Engineer: The surface this binder covers on DOPA 4,5-dioxygenase from Pseudomonadota takes in several strands, an arginine-rich loop and a helical stretch near the C terminus. The binder is an 87-residue helical miniprotein.

The target sequence, possibly one domain of the enzyme, is: MKLDPEAIGEFHAHVYYDEASRPRAAALREAIVGRFGEAVRMGRWRDQPVGPHPQAMYQVVFPAALFGEIVPWLMASRDGLDVLVHPSSGLSDLLDHSAGAIWLGRSLSLDLSAFKREAAAD

The starting binder is: MSDKEYREALQKEAEALLKVIASHGDKESYEILSALVEKEKGASAEEFYRALEDFALNALDDKKMNAYGEGLLDNYPKYAKYFLSFG

How do they meet?

Analyst: All structures and binding effects here are predictions, with no binder made or assayed. The binder's third helix lies against the strands and the loop carrying target Arg41, Arg44 and Arg46. Its fourth helix runs from target Gln48 and Val50 toward Arg117, and its fifth reaches target Asp93 and Phe115.

Engineer: With that design as the current lead, what does valine in place of binder Pro77 do?

Analyst: Predicted binding is greatly reduced. Pro77 sits in the loop between the fourth and fifth helices and only grazes target Ala121, yet the variant has no reliable placement on the target. That contact hardly explains the loss. Proline's rigid ring may help set the angle between the helices.

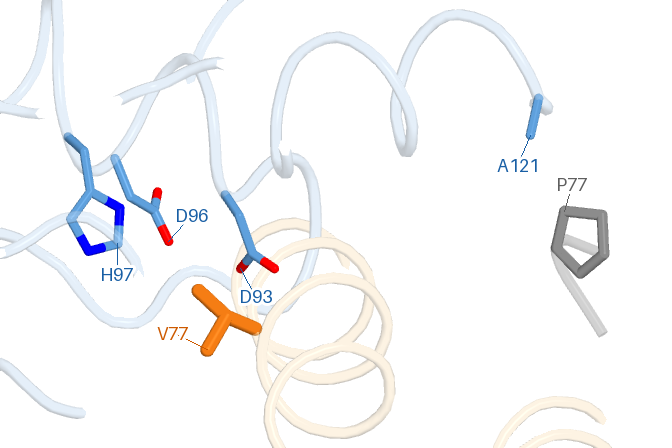
Valine (orange) in place of binder Pro77 (gray), overlaid on the earlier pose, with target Asp93, Asp96, His97 and Ala121 in blue. Here and below, any dashes link polar atoms that lie close in one sampled model; the text goes by what most predictions agree on, which may be fewer bonds.

Engineer: And lysine in place of binder Glu53?

Analyst: That is predicted to be very damaging. From the third helix, Glu53 forms a salt bridge with target Arg41, hydrogen-bonds to His12 and rests against Val61, though it lies near the like-charged Glu10. Lysine yields no convincing complex. Facing Arg41 with a positive charge probably costs more than relieving the repulsion from Glu10 gains.

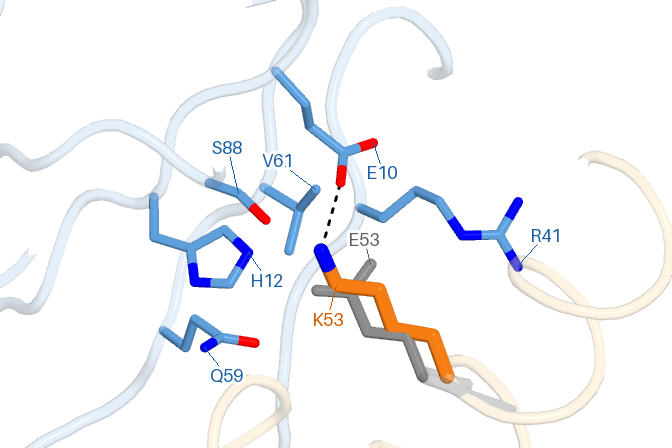
Lysine in place of binder Glu53, with target Glu10, His12, Arg41 and Val61.

Engineer: What about glycine in place of binder Asp61?

Analyst: Predicted binding drops sharply. Asp61, in the loop joining the third and fourth helices, has only marginal contact with target Arg44 and Arg46. With glycine, the binder's position becomes uncertain. The mutation may loosen the turn, and it removes a negative charge near those arginines.

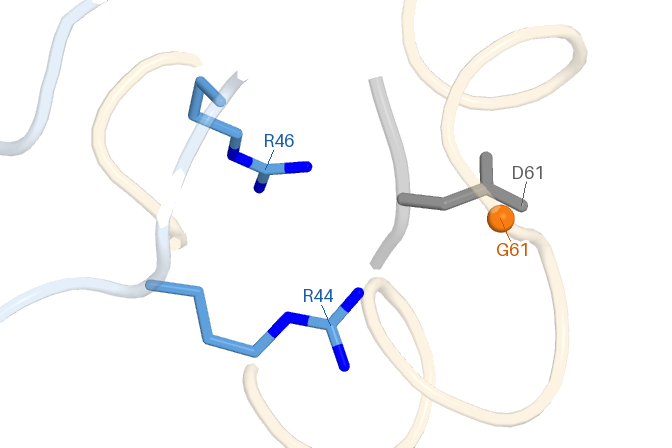
Glycine in place of binder Asp61, beside target Arg44 and Arg46.

Engineer: How does threonine in place of binder Asp62 fare?

Analyst: It is predicted to be severely damaging. At the start of the fourth helix, Asp62 forms a salt bridge with target Arg46, hydrogen-bonds to the backbone of Asp47 and Gln48, and touches Val50. The variant finds no dependable fit. Threonine branches right beside the backbone, which may be awkward at such close quarters.

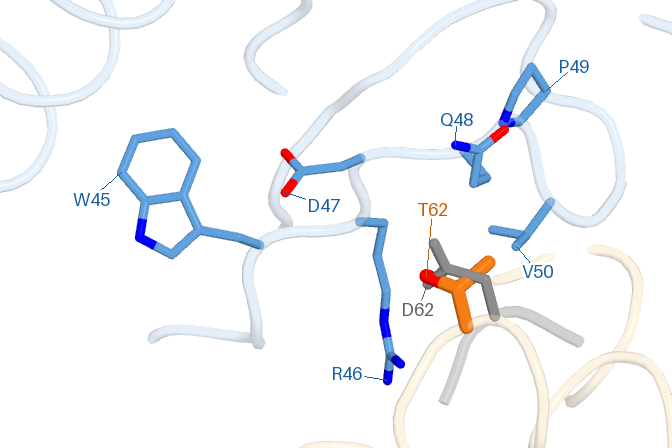
Threonine in place of binder Asp62, with target Arg46, Asp47, Gln48 and Val50.

Engineer: And serine in place of that same Asp62?

Analyst: Predicted binding is improved, and this variant becomes the current lead. Serine gives up the salt bridge to target Arg46 but still sits against Gln48 and hydrogen-bonds to its backbone. Elsewhere, binder Met65 meets target Val50, while binder Lys81 and Phe86 gain hydrogen bonds to target Gly90 and Gln59. Binder Tyr49 lets go of target Ser88, and binder Glu53 of target His12 and Val61.

I infer that a small hydrogen-bonding side chain without threonine's extra methyl suits this spot, and that the charge is dispensable.

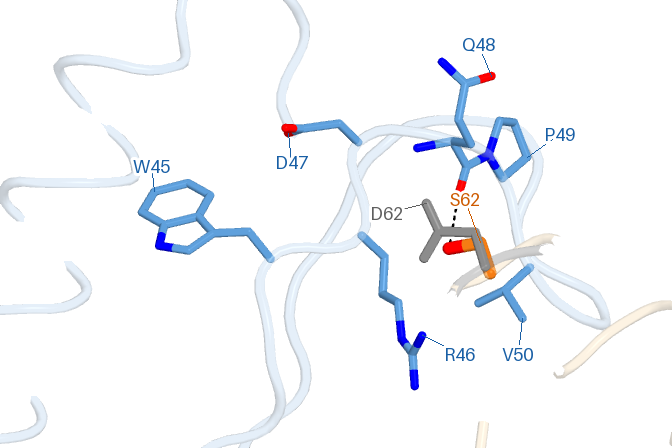
Serine in place of binder Asp62, with target Arg46, Asp47, Gln48 and Val50.

Engineer: Carrying Ser62 forward, what happens with glutamine in place of binder Asn58?

Analyst: There is a large reduction in predicted binding. Asn58, late in the third helix, only brushes target Met42 and Arg44, and the variant cannot be placed with confidence. Glutamine offers the same amide on a longer arm, so reach may matter, but these faint contacts do not explain the result.

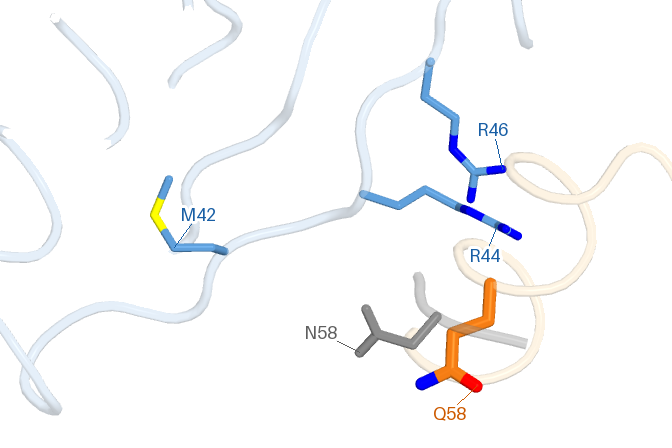
Glutamine in place of binder Asn58, overlaid on the earlier pose near target Met42, Arg44 and Arg46.

Engineer: What does proline in place of binder Leu60 do?

Analyst: The mutation is predicted to be highly damaging. This loop residue uses its backbone to hydrogen-bond with target Arg44 and Arg46, and no credible complex remains with proline. Its ring restricts backbone angles and removes the amide hydrogen, so it could distort the turn.

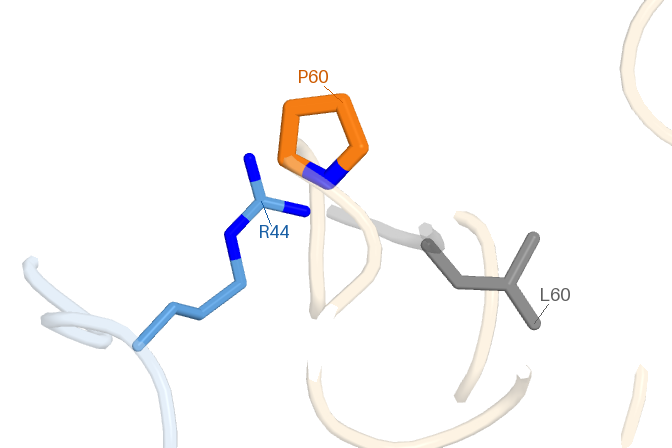
Proline in place of binder Leu60, overlaid on the earlier pose beside target Arg44.

Engineer: And glutamine in place of Leu60?

Analyst: Predicted binding is again far lower, with no settled arrangement on the target. Glutamine could in principle make the same backbone bonds, so proline's peculiarities cannot be the whole story. Leucine's hydrophobic side chain may hold the turn in shape.

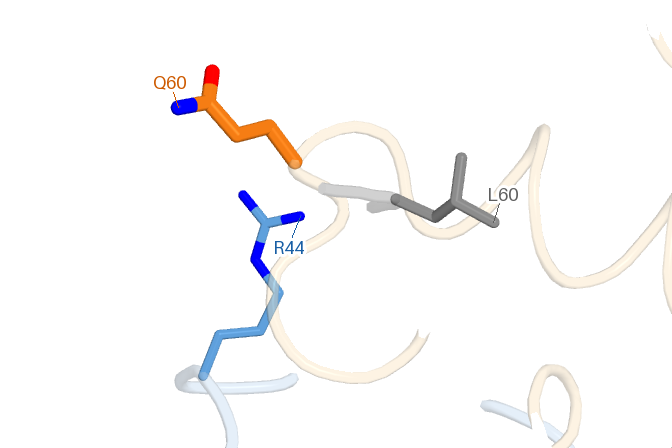
Glutamine in place of binder Leu60, overlaid on the earlier pose beside target Arg44.

Engineer: What about tyrosine in place of binder Ser62?

Analyst: It greatly reduces predicted binding. Tyrosine lies against target Gln48 and Val50 but lacks serine's hydrogen bond to the Gln48 backbone. Binder Tyr49, Glu53 and Asn58 gain hydrogen bonds, while binder Lys81, Phe86 and Gly87 lose theirs to target Gly90, Gln59 and His53. The bulky ring seems to shift the binder at the expense of its C-terminal end.

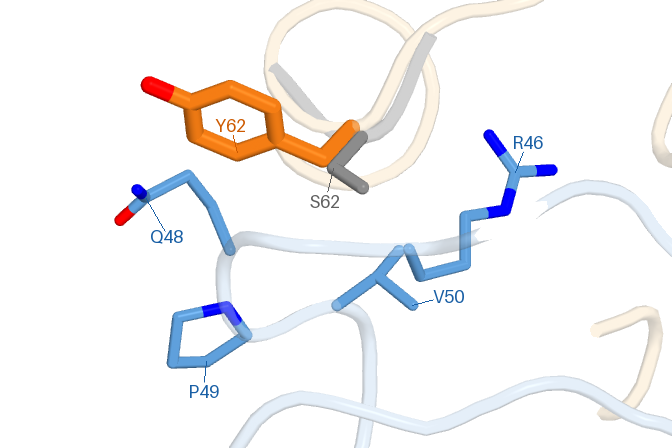
Tyrosine in place of binder Ser62, with target Arg46, Gln48, Pro49 and Val50.

Engineer: How about threonine in place of binder Asn66?

Analyst: Heavy damage to binding is predicted. From the fourth helix, Asn66 hydrogen-bonds to the backbone of target Pro49 and Gly51 while resting on Val50. Threonine leaves the docking unresolved. Its short hydroxyl side chain probably cannot span that loop as an amide can.

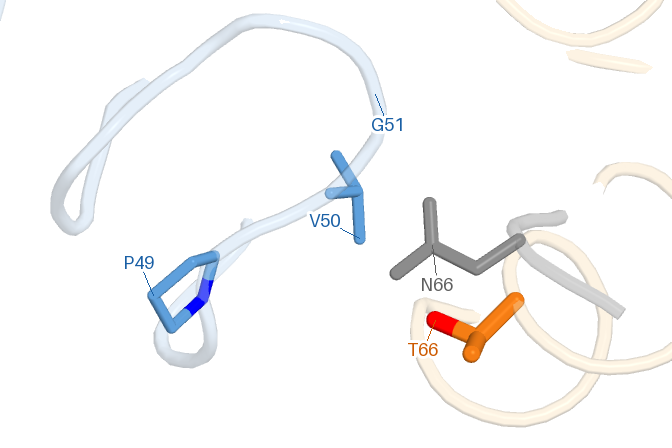
Threonine in place of binder Asn66, with target Pro49, Val50 and Gly51.

Engineer: What comes of proline in place of binder Ala59?

Analyst: Predicted binding falls steeply. Ala59, at the end of the third helix, makes just a glancing contact with target Arg44, and the variant has no trustworthy bound position. Proline may disrupt the helix end and displace the neighboring backbone that engages the target's arginines.

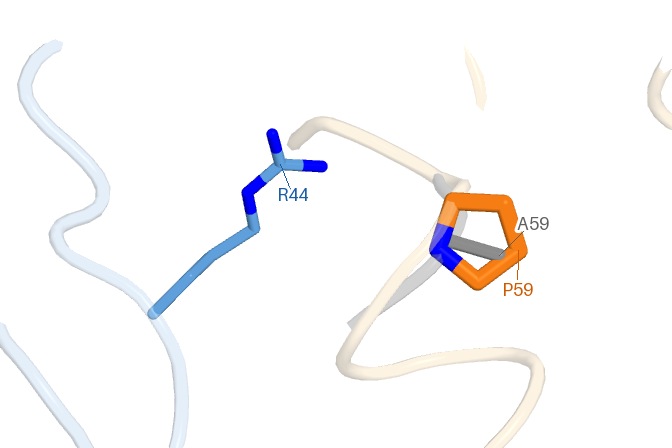
Proline in place of binder Ala59, overlaid on the earlier pose beside target Arg44.

Engineer: And tryptophan in place of binder Leu60?

Analyst: This is predicted to be very damaging too. No clear complex emerges to preserve the backbone bonds to target Arg44 and Arg46. Alongside proline and glutamine, it suggests that the turn depends on leucine's size and shape as well as its hydrophobicity.

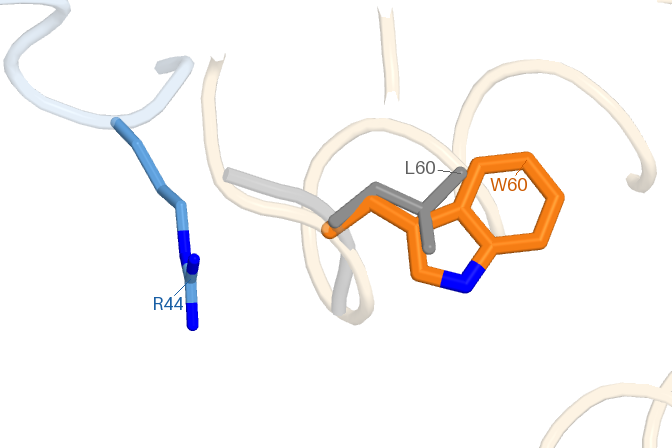
Tryptophan in place of binder Leu60, beside target Arg44.

Engineer: What does methionine in place of binder Gly87 do?

Analyst: Predicted binding is greatly improved, making this the current lead. The C-terminal residue keeps its backbone hydrogen bond to target His53 and now nestles against Gly51. Farther off, binder Leu57 and Asn58 pick up hydrogen bonds to target Arg44. A flexible nonpolar side chain plausibly covers the backbone that target Gly51 leaves exposed, helping the binder settle along the loop.

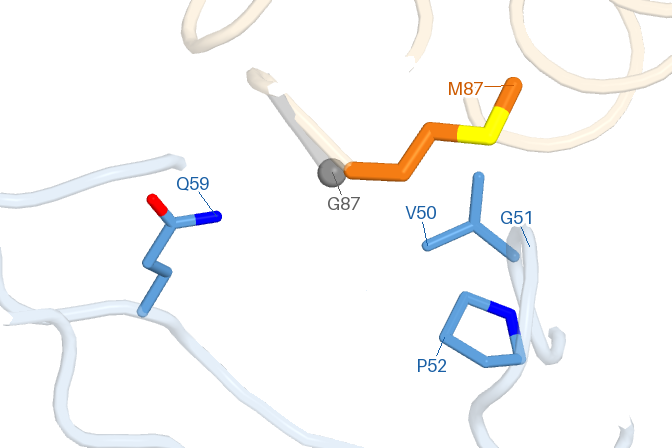
Methionine in place of binder Gly87, with target Val50, Gly51, Pro52 and Gln59.

Engineer: With Ser62 and Met87 kept, what about arginine in place of binder Leu73?

Analyst: Predicted binding is reduced. Leu73, in the fourth helix, lies against target Ala114, Arg117 and Glu118. Arginine retains the Ala114 contact but brings a positive charge close to Arg117. Binder Asp74 also loses its salt bridge to that arginine, and binder Pro77 its contact with target Ala121. Repulsion and poorer packing are likely causes.

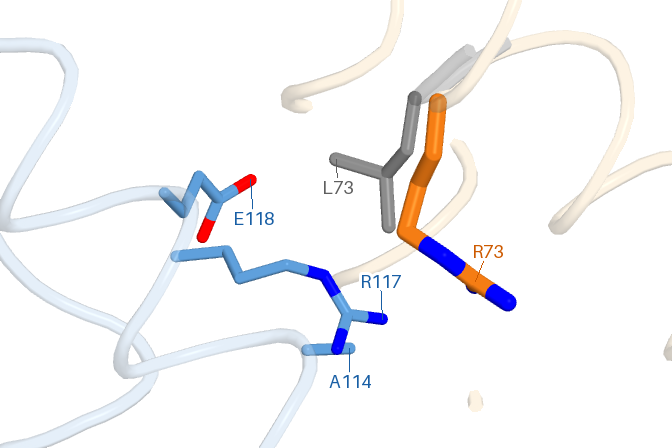
Arginine in place of binder Leu73, with target Ala114, Arg117 and Glu118.

Engineer: And phenylalanine in place of binder Asn66?

Analyst: That mutation is predicted to be strongly damaging. The ring merely skims target Val50 and Gly51 and cannot make asparagine's hydrogen bonds. Binder Met87 gains contacts with target His14 and Pro52, but binder Asn58, Pro77 and Lys81 lose interactions. As with threonine, the missing amide looks like the problem.

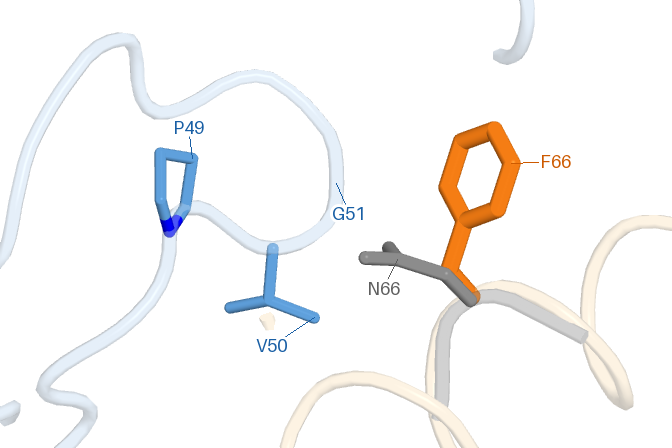
Phenylalanine in place of binder Asn66, with target Pro49, Val50 and Gly51.

Engineer: How does phenylalanine in place of binder Leu57 fare?

Analyst: Predicted binding is essentially unchanged, so the current lead keeps leucine. In the third helix, Leu57 makes backbone hydrogen bonds to target Arg44 and Arg46. Phenylalanine instead spreads over target Met42, Gly43, Gln59 and Val61, while binder Asn58 loses its bonds to target Arg44. The added packing appears to offset the lost hydrogen bonding.

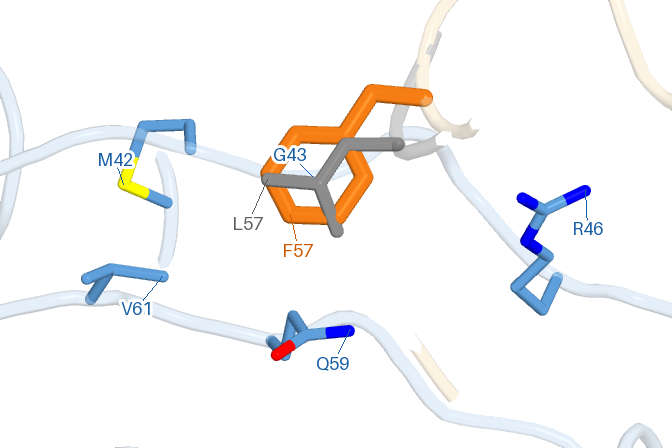
Phenylalanine in place of binder Leu57, with target Met42, Gly43, Arg46, Gln59 and Val61.

Engineer: Which design comes out best overall?

Analyst: The one with serine in place of Asp62 and methionine in place of Gly87. Its modelled interface is confident, and predicted binding is greatly improved over the start.

Its sequence is: MSDKEYREALQKEAEALLKVIASHGDKESYEILSALVEKEKGASAEEFYRALEDFALNALDSKKMNAYGEGLLDNYPKYAKYFLSFM

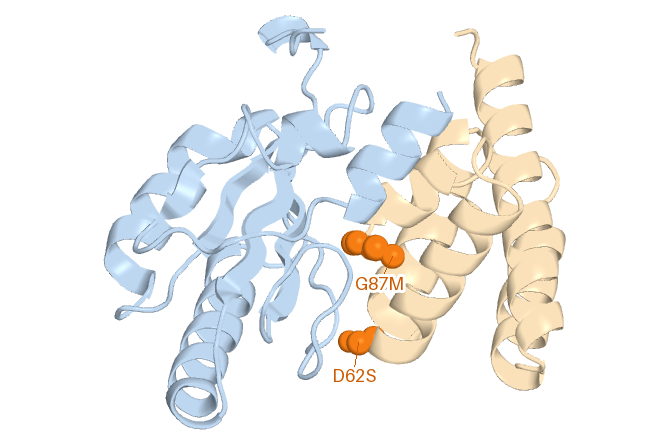
The final complex, with the target pale blue, the binder pale orange, and binder Ser62 and Met87 side chains as orange spheres.

Engineer: So what does this target want from a binder?

Analyst: The predictions favor close hydrogen bonding along the target loop from Arg44 to His53. The binder's backbone around Ala56 to Asp61 engages target Arg44 and Arg46, while a small polar side chain at binder position 62 and an amide at 66 bond to the target's backbone. Methionine at 87 adds nonpolar cover over target Gly51.

On the flanks, they favor an acid at binder position 53 facing target Arg41, and leucine at 73 against the target helix, with binder Asp74 pairing with target Arg117. Binder position 57 accepts leucine or phenylalanine.

They argue against positive charge at binder positions 53 and 73, threonine or a bulky ring at 62, and losing the amide at 66. They also favor keeping binder Asn58, Ala59, Leu60, Asp61 and Pro77. These residues in and beside the turns may shape the interface even where their side chains scarcely reach the target.